Changing a nanobody against a DUF192 domain-containing protein

The target is a DUF192 domain-containing protein from an Actinomycetota bacterium.

Target sequence: MRVDHQVQPSVGVRASGRLRFSVTAPHCQGQLRLMVLDREGRVQHRMPLDPRGVRTPLQLTGFPRGEVFLVCAFCEDELVWSAPVLAG

Starting nanobody, numbered sequentially along the chain: QVQLQESGGGLVQAGGSLRLSCAASGTFFSFSDMGWYRQAPGKERELVAGISTTGSTNYADSVKGRFTISRDNAKNTVYLQMNSLKPEDTAVYYCAVRLGIREDPSGRYPYWGQGTQVTVSS

Computed backbone of the complex, before any changes:
């Protein structure tokens, strides 16, 4: 599965970067969701994740190049995976 | 898998000082709020001090002016400097961590260490 989702940037004209990552979370017997967190604690993006998208390269557009974000995967309300991703 | 390891506890006389440390792994420390809780025998755990991802701090009234929380993101470590210790500060001290999400008002810390004993004799 490929997710080529356009995320509207917050204020700022330099949101041309992309987050590229592959989720390696364990099997989830519930709703699997992604959350993208910035260093100031703001949630920049949330989306459901189809279990078939696990281990498939994903990219999200609309992020300021050169900044690091934490991409988190939750199974229901439990954090099961996270990785820092540099927008590039 | 979040792992937290407290150290620096021990026996100290009233009026003394101790510095607790907590090394964190399995989370991205710079995206996390850190806290110190304590639990005396027969009592519930209580928040002693917290520090956000941006360095904002908070303290229980009973320790304000005596305890200082700080963090070193390069070492994935949070500290609690405890000065002017009193026998009432005797407790097991626990390090705790959560993702630093500003819009989450729950205040819960889902990950905890095993604790380090602090005993203050009179």
């Amino acid at each position: 599965m490929r997710v080529d989702h356009q995320v509207q940037p917050s204020v700022g004209v330099r949101a041309s970067g992309r987050l590229r990552f592959s989720v390696t979370a364990p099997h989830c017997q519930g709703q699997l969701r992604l959350m993208v967190l910035d260093r100031e604690g703001r949630v920049q993006h949330r989306m459901p994740l189809d279990p078939r998208g696990v281990r498939t390269p994903l990219q999200l557009t609309g992020f300021p190049r050169g900044e690091v974000f934490l991409v988190c995967a939750f199974c229901e309300d439990e954090l099961v995976w996270s990785a820092p991703v540099l927008a590039g | 898998q979040v792992q937290l390891q407290e150290s620096g506890g021990g026996l100290v006389q009233a009026g003394g000082s101790l510095r607790l440390s907590c090394a964190a792994s399995g989370t991205f420390f710079s995206f996390s709020d850190m806290g110190w809780y304590r639990q005396a025998p027969g009592k519930e755990r209580e928040l002693v001090a917290g520090i956000s991802t941006t360095g904002s701090t908070n303290y229980a009234d009973s320790v304000k002016g005596r305890f200082t929380i700080s963090r070193d993101n390069a070492k994935n470590t949070v500290y609690l400097q405890m000065n002017s210790l009193k026998p009432e500060d005797t407790a097991v001290y626990y390090c705790a961590v959560r993702l630093g999400i500003r819009e989450d008002p729950s205040g819960r810390y889902p990950y905890w260490g095993q604790g380090t004993q602090v005993t203050v004799s009179s």

Every structure and binding effect described here is a computational prediction, not a measurement.

1. Q: What does S30Q/F31Y/E103Q, in the binder's CDR1 and CDR3 loops, do to the starting template? A: Predicted binding is much weaker, and the model cannot place the mutant reliably. In the template, Phe31 lies against target Leu37, Asp38, Arg39, Val68, Phe69 and Leu70, Glu103 touches target Val43, and Ser30 grazes target Arg39. Tyrosine's hydroxyl may suit the largely hydrophobic Phe31 site poorly, but the changes cannot be judged separately.

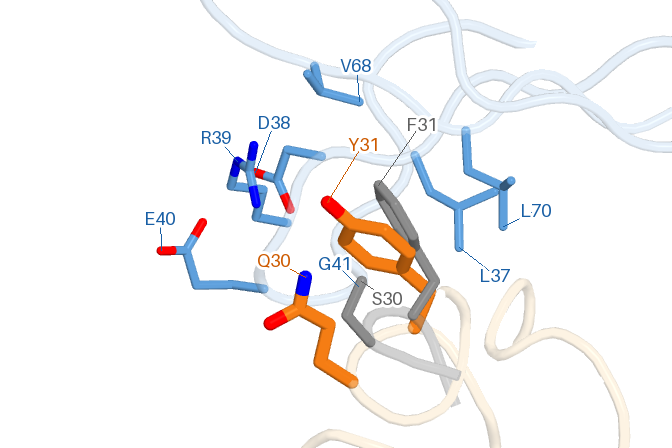
F31Y and S30Q near target Leu37 to Gly41, Val68 and Leu70, with old side chains gray, new ones orange and target residues blue. These views use one predicted model apiece and draw its polar contacts as dashes; only those that persist from model to model count as bonds in the text.

2. Q: How does F28V/R102L/E103N fare? A: Predicted affinity falls sharply, with no dependable pose. Binder Phe28, in CDR1, covers target Leu70, Ser82, Ala83 and Pro84, a surface valine may be too small to span. Binder Arg102, in CDR3, hydrogen-bonds to the backbone of target Glu40 and Gly41, so its replacement could also matter.

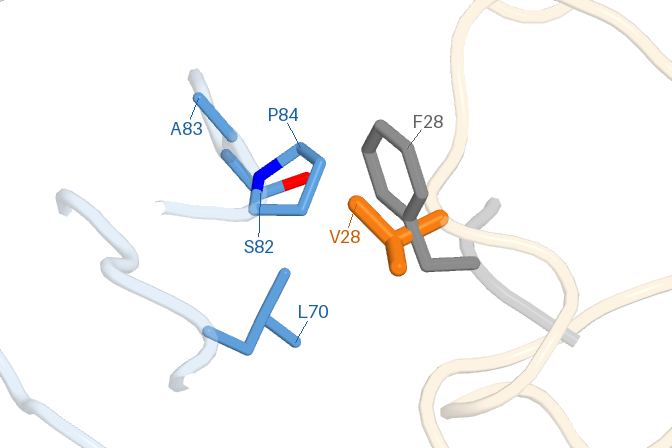
F28V beside target Leu70, Ser82, Ala83 and Pro84.

3. Q: What follows from F28E/F31L, both in CDR1? A: The mutant is far less likely to bind, by the model, and its placement is uncertain. Both aromatic rings that flank target Leu70 are gone. Glutamate brings charge to a mostly nonpolar patch, and leucine offers less surface than phenylalanine.

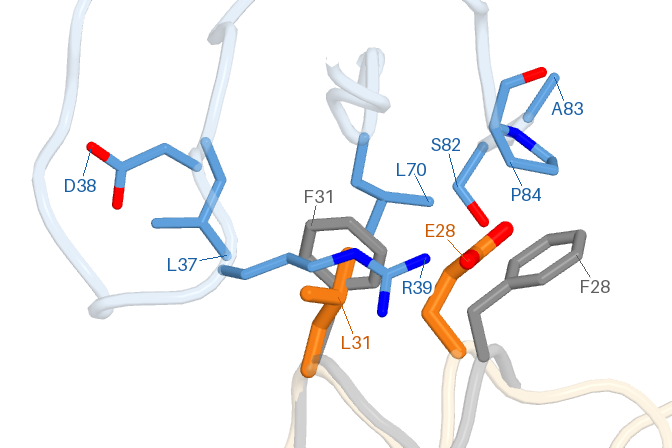
F28E/F31L laid onto the template's pose, near target Leu37 to Arg39, Leu70 and Ser82 to Pro84.

4. Q: And if the pair is F28Y/F31L? A: Predicted binding is again much weaker, without a trustworthy pose. Keeping a ring at binder position 28 is not enough. The shared F31L may explain both results, though the tyrosine hydroxyl could carry its own cost.

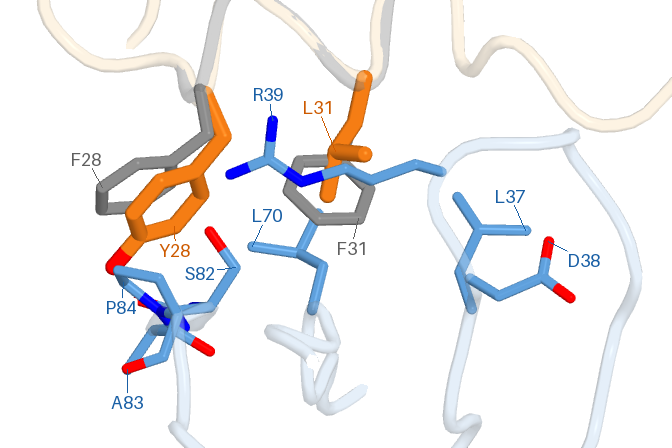
F28Y/F31L laid onto the template's pose, near target Leu37 to Arg39, Leu70 and Ser82 to Pro84.

5. Q: What happens with R102L/Y111W in CDR3? A: There is a large fall in predicted affinity, and no clear pose emerges. Leucine cannot offer a side-chain hydrogen bond to the backbone of target Glu40, as arginine does. Binder Tyr111 only brushes target Leu79, but the bulkier tryptophan might disturb CDR3.

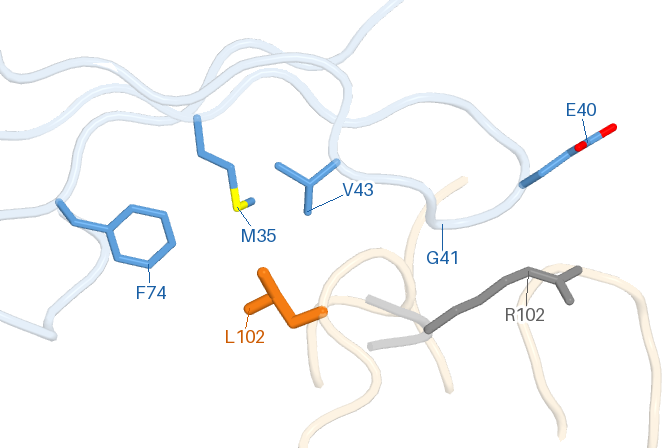
R102L laid onto the template's pose, near target Met35, Glu40, Gly41, Val43 and Phe74.

6. Q: How does the model treat F31Y/R102K? A: Predicted binding is far weaker, and the pose is unresolved. Both changes are chemically conservative, yet one adds a hydroxyl to the ring lying by target Leu37 and Leu70, and the other shortens the side chain facing target Glu40. Ring and charge alone appear insufficient.

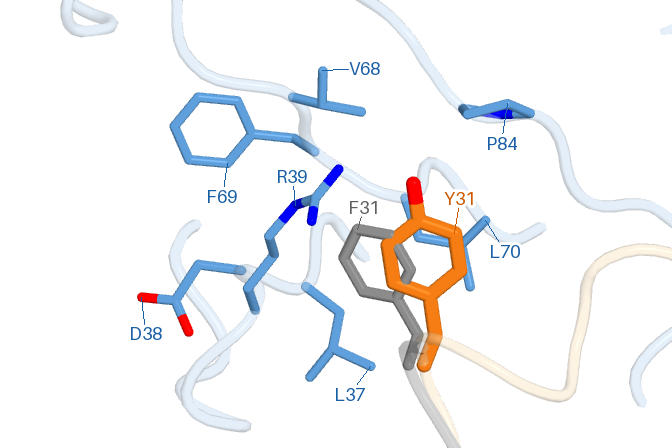
F31Y laid onto the template's pose, near target Leu37 to Arg39, Val68 to Leu70 and Pro84.

7. Q: What does R102G/E103L/Y111G do? A: By the model, binding becomes much less likely, with no reliable placement. The changed residues face the target's Glu40 to Val43 loop and Leu79 in the template. Two glycines remove side chains and may leave CDR3 too flexible.

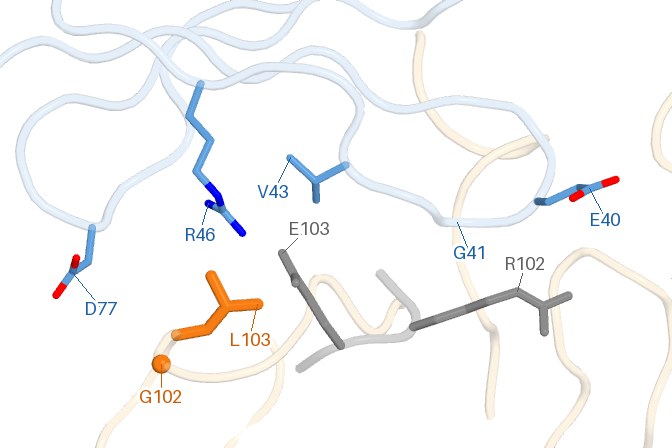
R102G and E103L laid onto the template's pose, near target Glu40, Gly41, Val43, Arg46 and Asp77.

8. Q: What comes of F31I/G100H, in CDR1 and CDR3? A: Predicted binding is stronger, and this mutant becomes the template. The binder shifts: Ile31 leaves the Val68 to Leu70 stretch of the target and rests on Leu37, Glu40 and Gly41, while His100 only grazes Gly41. Binder Val2 now meets target Trp81, and the backbones of binder Val2 and Gly26 hydrogen-bond to target Ser82. The gain plausibly comes from this new seating, though neither change is tested alone.

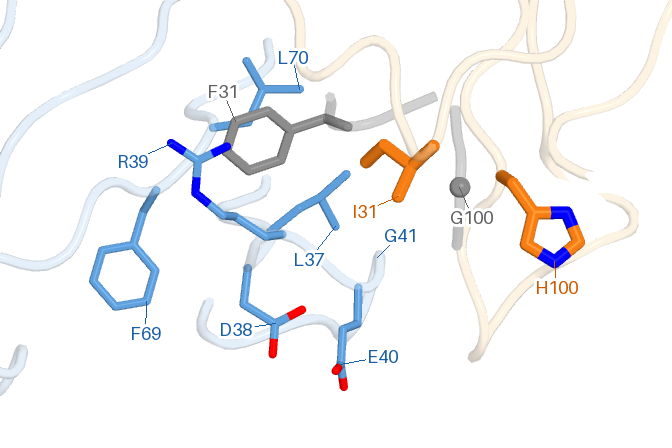
F31I and G100H beside target Leu37 to Gly41, Phe69 and Leu70.

9. Q: What is the effect of S32N/M34A in CDR1 with Y109I in CDR3? A: Predicted affinity rises, and these changes are carried into the template. Binder positions 32 and 34 make no lasting target contact before or after. Tyr109 lay against target Phe74, Asp77 and Glu78, whereas Ile109 keeps only Glu78. The smaller residue may let CDR3 settle, since binder Leu99 gains target Leu37, Ile101 gains Phe74, and Asp104 forms a salt bridge with Arg46. Binder Val2 loses its contacts, and Glu103 loses a hydrogen bond to target Val43.

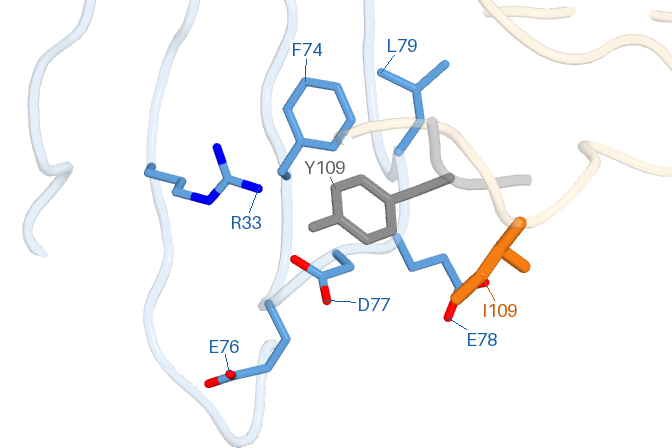
Y109I beside target Arg33, Phe74 and Glu76 to Leu79.

10. Q: How does I31F/L99Y/E103W compare with this template? A: Predicted binding is much weaker, and the model settles on no pose. Binder Leu99 fits against target Leu37 and Leu70, where tyrosine may be too large. Phe31 adds bulk where isoleucine met the target loop, while Trp103 replaces a residue with no stable target contact.

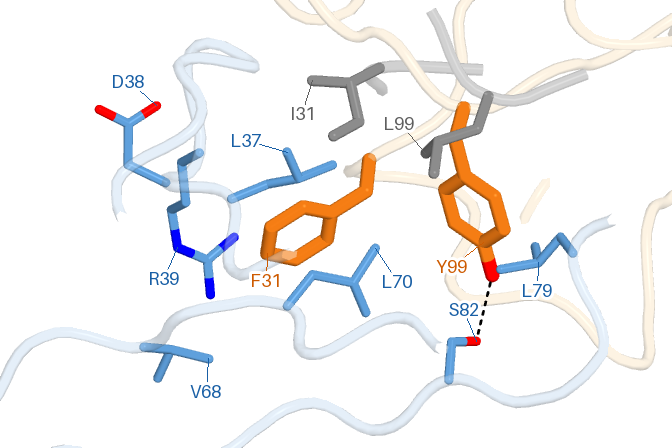
I31F and L99Y near target Leu37 to Arg39, Val68, Leu70, Leu79 and Ser82.

11. Q: What about G26W/F28L in CDR1? A: Predicted affinity drops steeply, leaving no dependable pose. In the template, Phe28 now occupies the site Phe31 first held, against target Asp38, Arg39 and Val68 to Leu70. Leucine may underfill it, and tryptophan may disrupt the backbone bond from binder Gly26 to target Ser82.

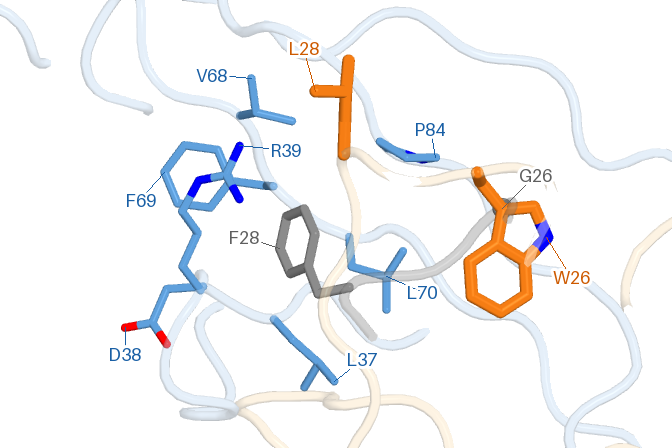
G26W/F28L laid onto the template's pose, near target Leu37 to Arg39, Val68 to Leu70 and Pro84.

12. Q: What results from I31F/G107N/I109Y? A: The mutant is much less likely to bind, by the model. The pose shifts as Phe31 retakes its original site and binder Phe28 returns to target Ala83 and Pro84. Binder Gln1 and Gly26 lose their bonds to target Ser82, and neither Asn107 nor Tyr109 holds a target contact. This suggests that the two phenylalanines compete for one site, which is better filled from position 28.

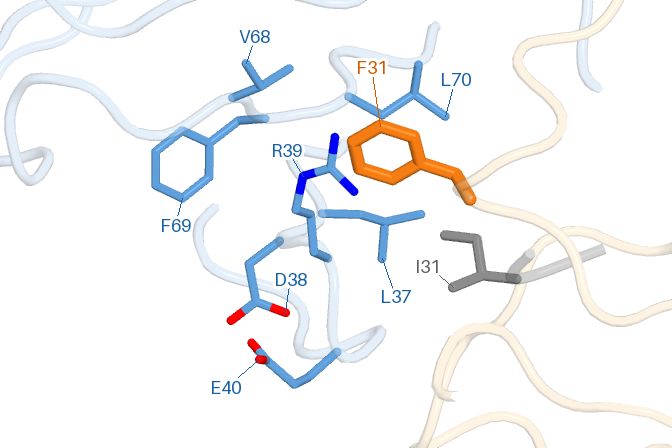
I31F beside target Leu37 to Glu40 and Val68 to Leu70.

13. Q: How does T27R/F28Y/G107V fare? A: Predicted binding is far weaker, with the pose left uncertain. Binder Thr27 only skims target Leu70, Ser82 and Pro84, and Gly107 skims Phe74 and Asp77, so larger residues might crowd either spot. Tyr28 would also bring a hydroxyl into the site by target Val68 and Leu70.

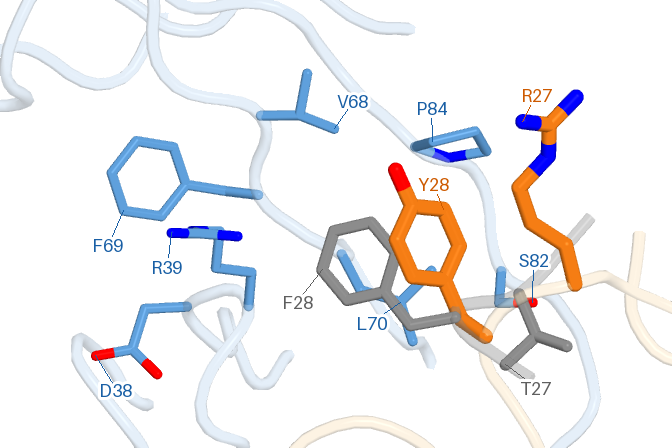
T27R and F28Y near target Asp38, Arg39, Val68 to Leu70, Ser82 and Pro84.

14. Q: What does R102M/D104F/G107D do in CDR3? A: Predicted affinity falls. Met102 keeps arginine's backbone bond to target Gly41 and its packing on Gly41 and Arg42, without the like charge near Arg42. Phe104 trades the salt bridge with target Arg46 for contact with Met35 and Val43, and Asp107 finds no steady partner. Binder Ser106 lets go of target Arg33 and Phe74, and Ile109 of Glu78. The new hydrophobic contact apparently does not repay these losses.

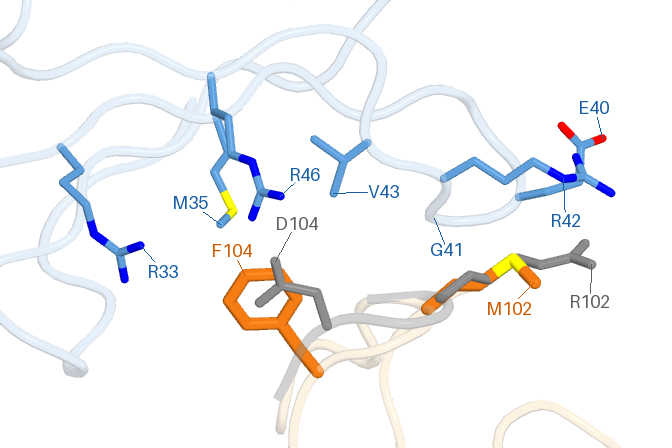
R102M and D104F beside target Arg33, Met35, Glu40 to Val43 and Arg46.

15. Q: What happens with I31V/L99V? A: The model makes binding much less likely and gives no reliable pose. Each side chain loses just one carbon. Valine may fall short of target Glu40 and Gly41 from position 31, or of Leu37 and Leu70 from position 99.

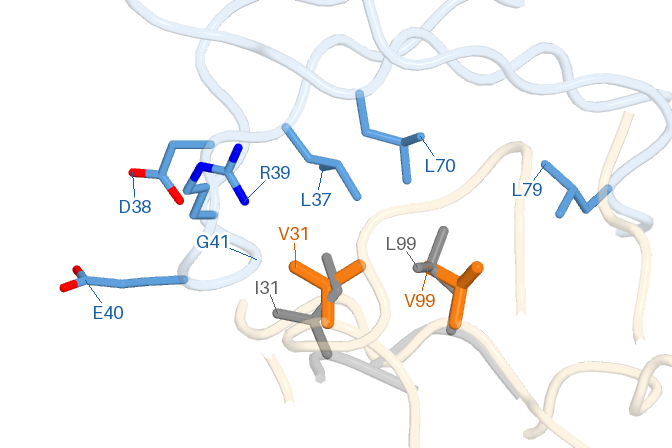
I31V and L99V near target Leu37 to Gly41, Leu70 and Leu79.

16. Q: What follows from R102L/D104S/I109Y? A: Predicted binding is much weaker. None of the new residues holds the target, so the contacts with target Gly41, Arg42, Arg46 and Glu78 disappear, as does binder Ser106's grip on Arg33 and Phe74. Binder Tyr111 gains target Leu79, but much of CDR3 seems to disengage.

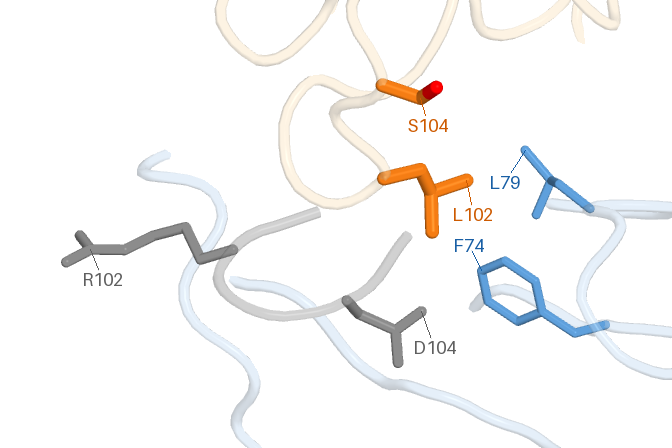
The R102L/D104S mutant, with the template laid onto its pose, near target Phe74 and Leu79.

17. Q: How does I31Y/D104K/G107N turn out? A: Predicted affinity falls a long way. Tyr31 lies on target Arg39 and Leu70, and the pose shifts as in mutant 12, sending binder Phe28 toward target Ala83 and Pro84 and breaking the Ser82 bonds. Lys104 replaces the salt bridge with a like charge that only grazes target Arg46, and Asn107 makes no lasting contact. A new bond from binder Tyr111 to the backbone of target Leu79 appears insufficient to compensate.

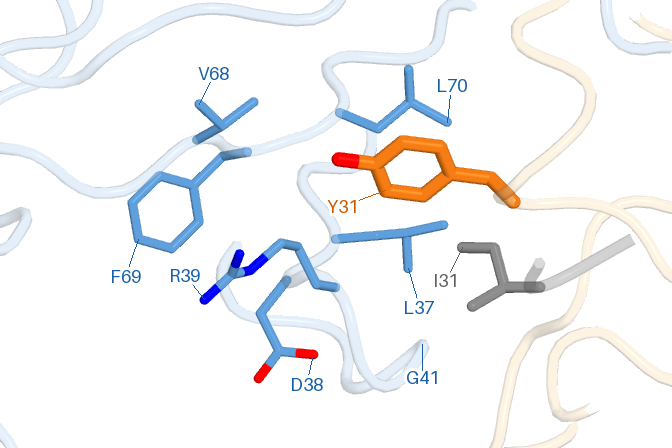
I31Y beside target Leu37 to Arg39, Gly41 and Val68 to Leu70.

18. Q: What is the effect of I101Y/R102Y/G107L? A: Predicted binding is far weaker, and the mutant cannot be placed with confidence. Binder Ile101 nestles against target Leu37 and Phe74, and Arg102 against Gly41 and Arg42. Adjacent rings here, with leucine replacing Gly107, may be more than this surface can accommodate.

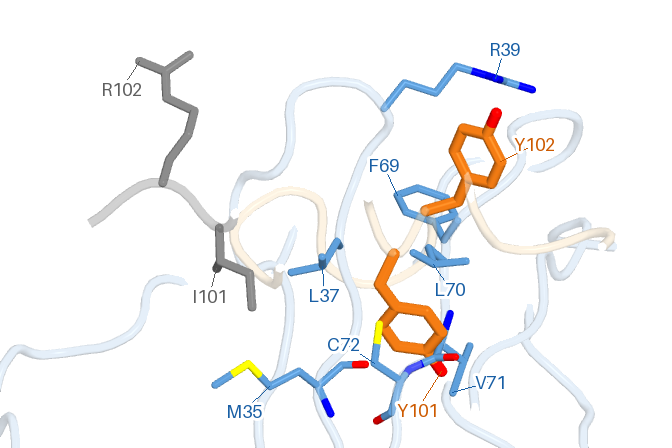
I101Y and R102Y laid onto the template's pose, near target Met35, Leu37, Arg39 and Phe69 to Cys72.

The best design is mutant 9, carrying F31I/S32N/M34A/G100H/Y109I. Its predicted binding is much stronger than that of the starting nanobody, and its interface is modelled with confidence.

Final sequence: QVQLQESGGGLVQAGGSLRLSCAASGTFFSINDAGWYRQAPGKERELVAGISTTGSTNYADSVKGRFTISRDNAKNTVYLQMNSLKPEDTAVYYCAVRLHIREDPSGRIPYWGQGTQVTVSS

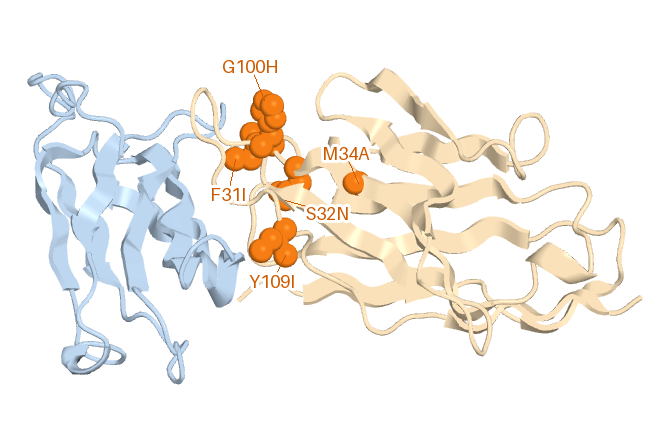
The whole final complex, with the target pale blue, the binder pale orange and side chains that differ from the start as orange spheres.

What does this target want from a binder? The predictions favor hydrophobic packing on its strands, bordered by specific polar bonds. In CDR1, they favor phenylalanine at 28 against target Asp38, Arg39 and Val68 to Leu70, with isoleucine at 31 on the Glu40 and Gly41 loop. This arrangement lets the backbones of binder Gln1 and Gly26 bond to target Ser82, with Gln1 resting on Trp81.

In CDR3, they favor medium aliphatic side chains: Leu99 on target Leu37 and Leu70, Ile101 on Leu37 and Phe74, and Ile109 on Glu78. Binder position 102 should keep its backbone bond to target Gly41, as arginine and methionine both can. An acidic residue at 104 pairs with target Arg46, and a small polar one at 106 bonds to Arg33.

The predictions disfavor replacing Phe28, putting a competing ring at 31, giving up Asp104, enlarging Gly26 or Gly107, and resizing the aliphatic contacts. Every mutant combines several changes, so these preferences are inferences from combinations, not effects established for single residues.